# Side-chain changes at a nanobody interface

The target is a bacterial MnmC-like methyltransferase domain-containing protein.

Target sequence: MKSFKIDQVLTDDGSFTIRHPVYDEEFHSKTGARRETLELYMKASGYSEHLQNCHNPIGILDVGLGLGYNALMTIEFWMQSPGLTDLHMLSLEHTEALVEALTDPETAWKEGWSHEWKLWSQELKKNSASHWSCKLTHPLTGKTLYWSTQVGDARDANFEGCAFDFIWQDAFSSKKNPELWTPEWFSKIARASKPEVSLVTYSVARLVRDNLEAATWKQGRSVLRGLLLLTSRPSSRRPRAGAEAAAAGRAFGRRSSRPAPRGA

Starting nanobody, numbered sequentially along the chain: EVQVVESGGGLVQPGGSLRLSCAASGFSVPFSKLMLGWYRQAPGNQHERVAIISTDGGTWYPDSVKGRFTISRDNAKNTGYLQMNSLKSEDTAVYYCAAASLKRLGIVYWGQGTQVTVSS

Every structure and outcome described here is a computed prediction, and none is a laboratory measurement.

## CDR1 and CDR3 beside target Leu140

Owing to two changes, Gly37 to Ile in CDR1 and Ala98 to Trp in CDR3, the predicted interaction is severely undermined. Both original residues only graze target Leu140, and the mutant has no reliable bound pose. There may be too little room for the added bulk, although neither change is tested alone. The starting design remains the incumbent, the best design so far.

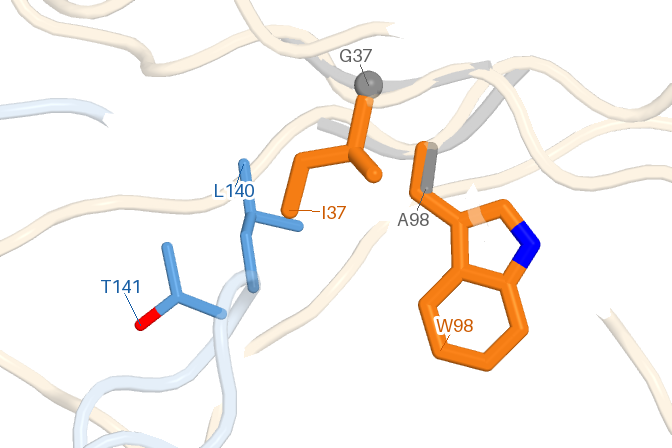
Gly37 to Ile and Ala98 to Trp on the earlier pose, with old side chains gray, new ones orange, and target Leu140 and Thr141 blue. Each close-up shows one of several predicted models, with close polar atoms joined by dashes; the text counts only contacts that most of the models share.

## CDR2 and the loop around target Pro82

When introduced into the binder's CDR2, Ser54 to Thr and Trp60 to Arg greatly impair predicted binding. In the incumbent, Ser54 brushes target Gln80 and Pro82, while Trp60 lies against target Pro82, Gly83 and Leu84. The mutant cannot be placed with confidence. Replacing a broad aromatic face with a flexible, charged chain plausibly suits this nonpolar loop poorly, but Thr54 may contribute. Neither change is kept.

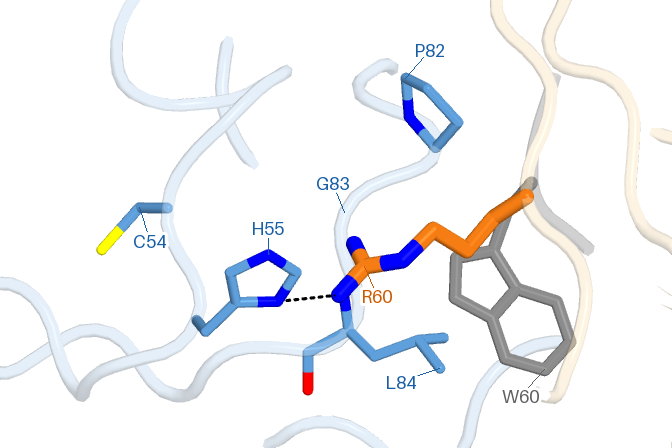
Trp60 to Arg beside target Pro82, Gly83 and Leu84.

With Gly58 to Leu adopted in CDR2, the target is expected to be held more tightly. Glycine scarcely reaches target Pro82, whereas leucine rests against both that proline and target Gln52. The new side chain probably buries surface that glycine leaves exposed, and this mutant becomes the incumbent.

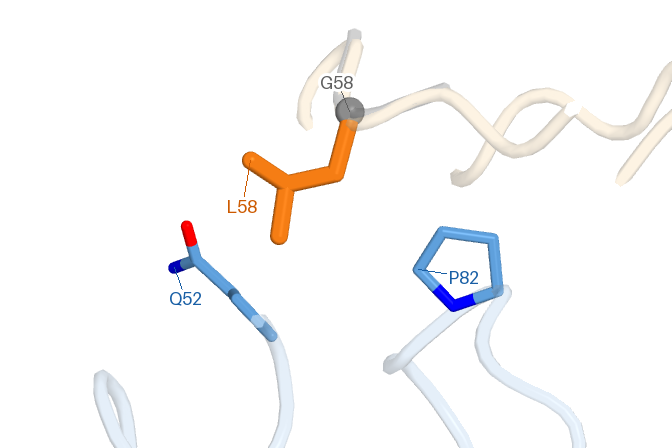
Gly58 to Leu on the new pose, with target Gln52 and Pro82.

## CDR3 and CDR2 against the target helices

In silico, the affinity of the CDR3 mutant combining Leu105 to Gly and Gly106 to Glu declines relative to the incumbent. Leu105 sits against a hydrophobic patch formed by target Leu119, Trp120 and Leu136. Glycine retains only a faint contact with Leu119, while Glu106 skims target Thr137 and Pro139, adding little to the glycine it replaces. The pose also shifts. Lost hydrophobic packing is a likely cause, though it is not isolated, and the pair is dropped.

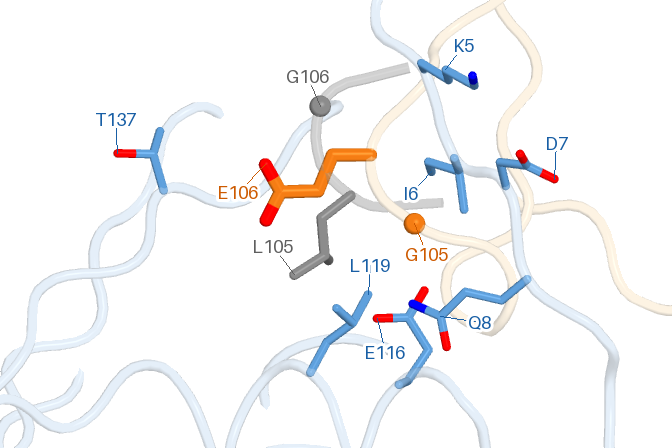
Leu105 to Gly and Gly106 to Glu on the new pose, with target residues including Glu116, Leu119 and Thr137.

Carrying Ser54 to Asn in CDR2 and Lys103 to Ser in CDR3, the binder is predicted to attach more firmly. Where Ser54 hardly meets target Gln80, Asn54 forms a hydrogen bond to its backbone. Lys103 contacts target His115 and bonds to it through the binder's backbone; Ser103 instead nestles against His115 and Glu116. Binder Ile52 loses its contact with target Thr141. The new bond at position 54 may explain the gain, but the changes arrive together, and both are carried forward.

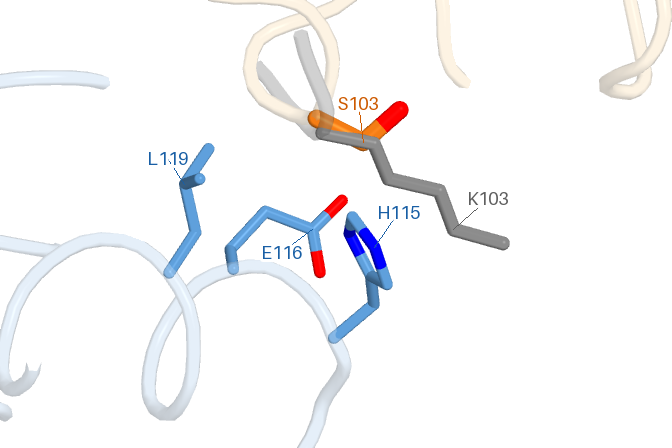
Lys103 to Ser beside target His115, Glu116 and Leu119.

## The surface between target Gln80 and Leu140

For Leu36 to Asn in CDR1, the computed effect on binding is a decrease. Either residue makes only glancing contact with target Leu140, and binder Arg49 even gains a contact with target Leu84, so the interface does not explain the result. Leucine may support the nanobody's own fold, and it is retained.

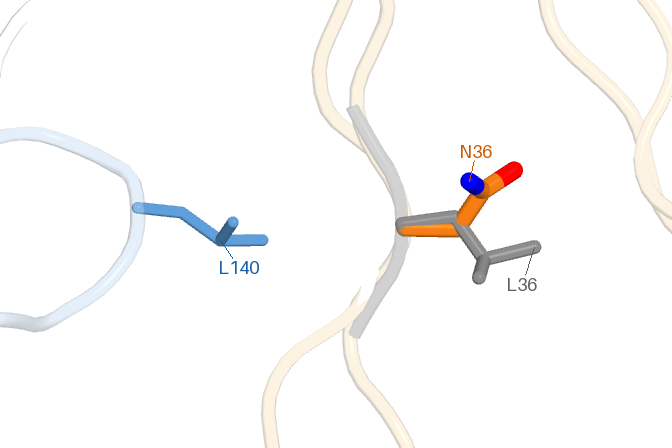
Leu36 to Asn on the new pose, with target Leu140.

As a result of Asn54 to Leu in CDR2 and Val108 to Trp in CDR3, the modelled interaction is much weaker. In the incumbent, Asn54 bonds to the backbone of target Gln80 and Val108 leans on target Pro139 and Leu140; the mutant yields no dependable pose. A leucine side chain cannot form that bond, and tryptophan may crowd the loop. Either could be responsible, and the incumbent stands.

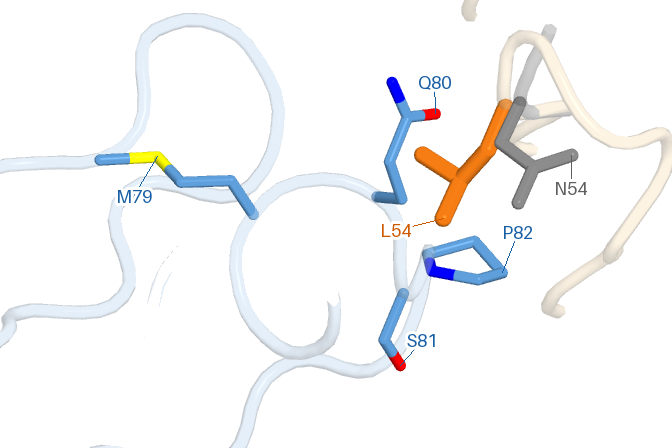
Asn54 to Leu on the earlier pose, with target Met79, Gln80, Ser81 and Pro82.

Introduced together, Met35 to Asn in CDR1 and Leu58 to Ser in CDR2 sharply reduce predicted binding. Met35 ordinarily touches target His138 and Leu58 covers target Pro82, but no convincing complex emerges for the mutant. Both changes exchange a hydrophobic side chain for a shorter polar one, which probably costs packing. Their shares cannot be separated, and both are discarded.

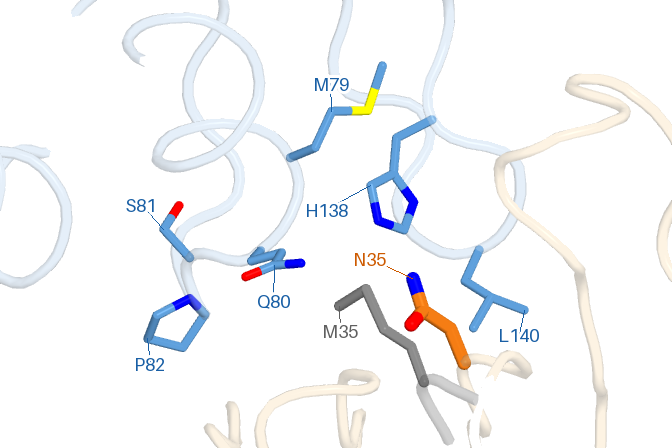
Met35 to Asn, with target residues including Met79, His138 and Leu140.

Should Leu102 to Gly be adopted in CDR3, the target is expected to be held more weakly. Leucine spans target Met79, Gln80 and Pro139, linking a helix to a neighbouring loop, whereas glycine keeps no consistent contact. This single change suggests that hydrophobic bulk is useful here, and Leu102 stays.

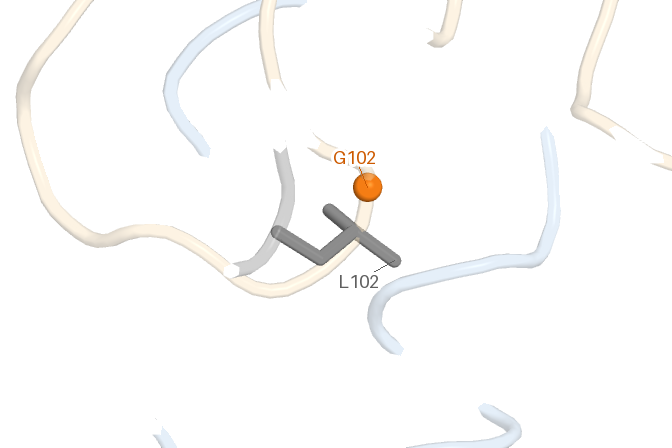
Leu102 to Gly on the new pose, with no target residue near enough to be drawn.

## Polar contacts at target Gln80 and His115

With Thr55 to Asn in CDR2 and Ser103 to Asn in CDR3, computed affinity is roughly on par with the incumbent. Thr55 hydrogen-bonds to target Gln80, which Asn55 only brushes. Asn103 preserves serine's contacts with target His115 and Glu116 and adds a bond from its own backbone to His115, while binder Leu105 loses contact with target Trp120. Gains and losses may cancel, and the incumbent is unchanged.

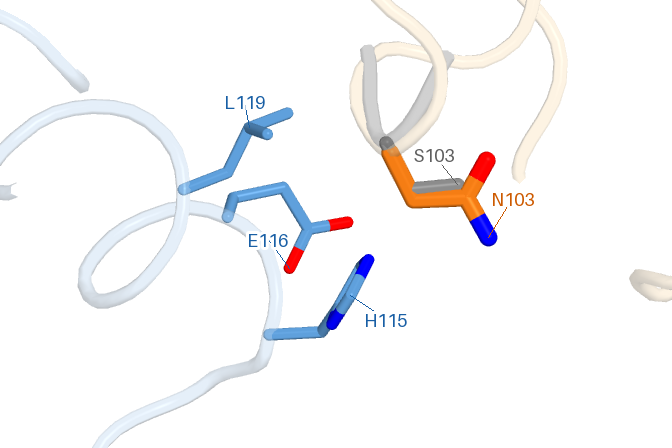
Ser103 to Asn beside target His115, Glu116 and Leu119.

Bearing Asn54 to Gln, the binder is predicted to attach far less firmly. Glutamine still touches target Gln80, but trades the bond to its backbone for bonds to the backbones of target Met79 and Ser81. Elsewhere, binder Ile52, Trp60 and Leu102 lose contact with target Pro82, Gly83 and Gln80, respectively, while binder Met35 gains target Pro139 and Leu102 gains target Trp120. One extra methylene group appears to disturb the surrounding fit by more than the new bonds repay. Asn54 is kept.

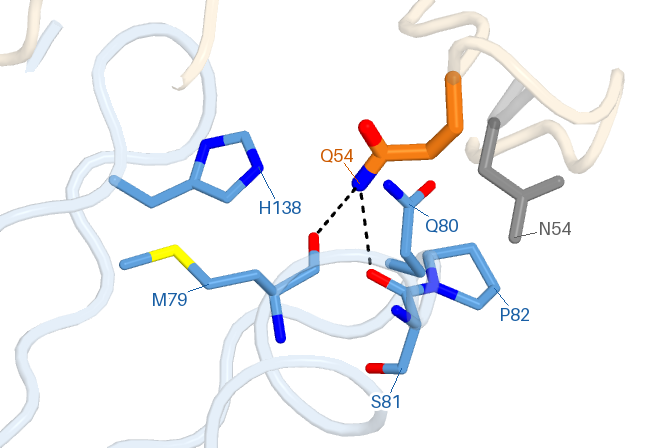
Asn54 to Gln among target Met79, Gln80, Ser81 and Pro82.

## CDR3 at target Pro139 and Leu140

For Ala98 to Ile together with Val108 to Ala, the computed effect on binding is an increase. Position 98 remains at the fringe of target Leu140, and Ala108 only skims Pro139 and Leu140, against which valine fits closely. Binder Leu102 gains target His138, while framework Arg49 gains target Leu84 but loses its bond to the Leu140 backbone and its packing against target Thr141. Binder Ser103 also loses its packing against target His115. These contacts do not readily explain the gain, although redistributed bulk may let CDR3 settle better. Both changes enter the incumbent.

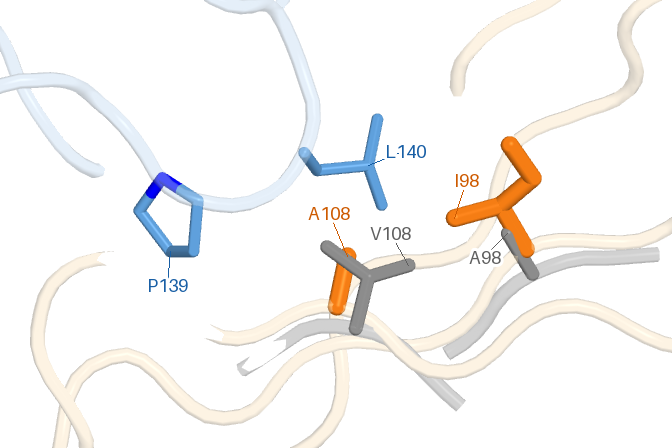
Ala98 to Ile and Val108 to Ala beside target Pro139 and Leu140.

## Positions facing target Pro82, His115 and Leu140

Because of Leu58 to Met in CDR2 and Ser103 to Phe in CDR3, the predicted interaction is greatly weakened. Met58 keeps leucine's contact with target Pro82 and adds target Gln52. Phe103 lies against target His115 and Glu116 but lacks the backbone hydrogen bond that Ser103 makes to His115 in the current incumbent. Binder Leu102 also loses target Gln80 and His138. An aromatic ring on this polar patch may displace CDR3, though methionine could share the blame. Neither change is retained.

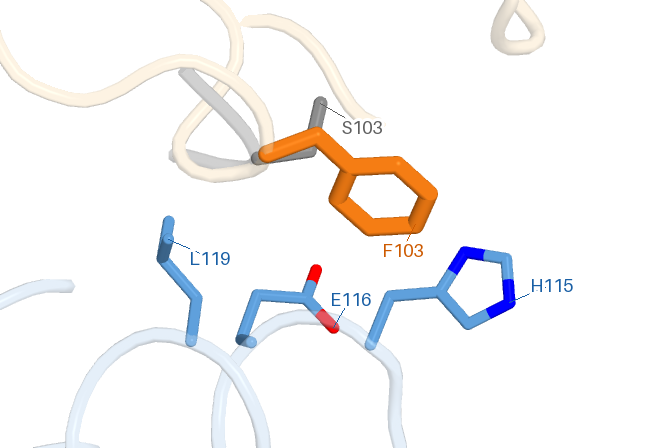
Ser103 to Phe beside target His115, Glu116 and Leu119.

When introduced alone, Gly37 to Phe in CDR1 severely impairs predicted binding. Glycine lies just within reach of target Leu140, and with phenylalanine the binder finds no trustworthy placement. Together with the earlier mutant containing Ile37, this suggests that the site has no room for a large side chain. Gly37 remains.

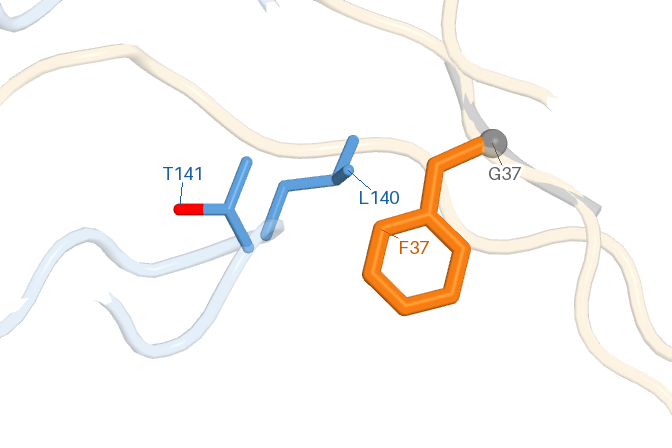
Gly37 to Phe on the earlier pose, with target Leu140 and Thr141.

## The interface as a whole

The best design carries Ser54 to Asn, Gly58 to Leu, Ala98 to Ile, Lys103 to Ser and Val108 to Ala. It is predicted to bind far better than the starting nanobody, and its interface is modelled with confidence.

Final sequence: EVQVVESGGGLVQPGGSLRLSCAASGFSVPFSKLMLGWYRQAPGNQHERVAIINTDGLTWYPDSVKGRFTISRDNAKNTGYLQMNSLKSEDTAVYYCIAASLSRLGIAYWGQGTQVTVSS

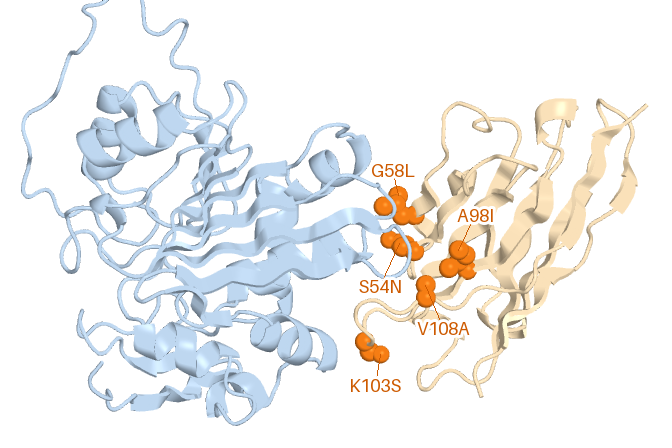
The final complex, with the target pale blue, the binder pale orange and the side chains that differ from the start as orange spheres.

The predictions favor hydrophobic cover over two target loops. Binder Ile52, Leu58 and Trp60 surround target Pro82, while binder Met35, Ala100 and Leu102 meet the stretch from target His138 to Leu140. Single changes support leucine over glycine at positions 58 and 102. The case for Met35, Trp60 and Leu105, which now lies against target Leu119 and Glu123, rests on paired changes.

They also favor well-placed polar groups. Binder Asn54 and Thr55 hydrogen-bond to target Gln80, and framework Tyr39 and Arg49 to the backbones of target Leu140 and Thr141. A small polar residue, serine or asparagine, appears to suit binder position 103 beside target His115, and Ile98 with Ala108 is favored as a pair.

In the binder, the predictions argue against bulk at position 37, asparagine at 36 and the longer glutamine at 54. Arginine at 60, leucine at 54, short polar residues at 35 and 58, and large aromatics at 103 and 108 are also suspect, although each appears only alongside another change.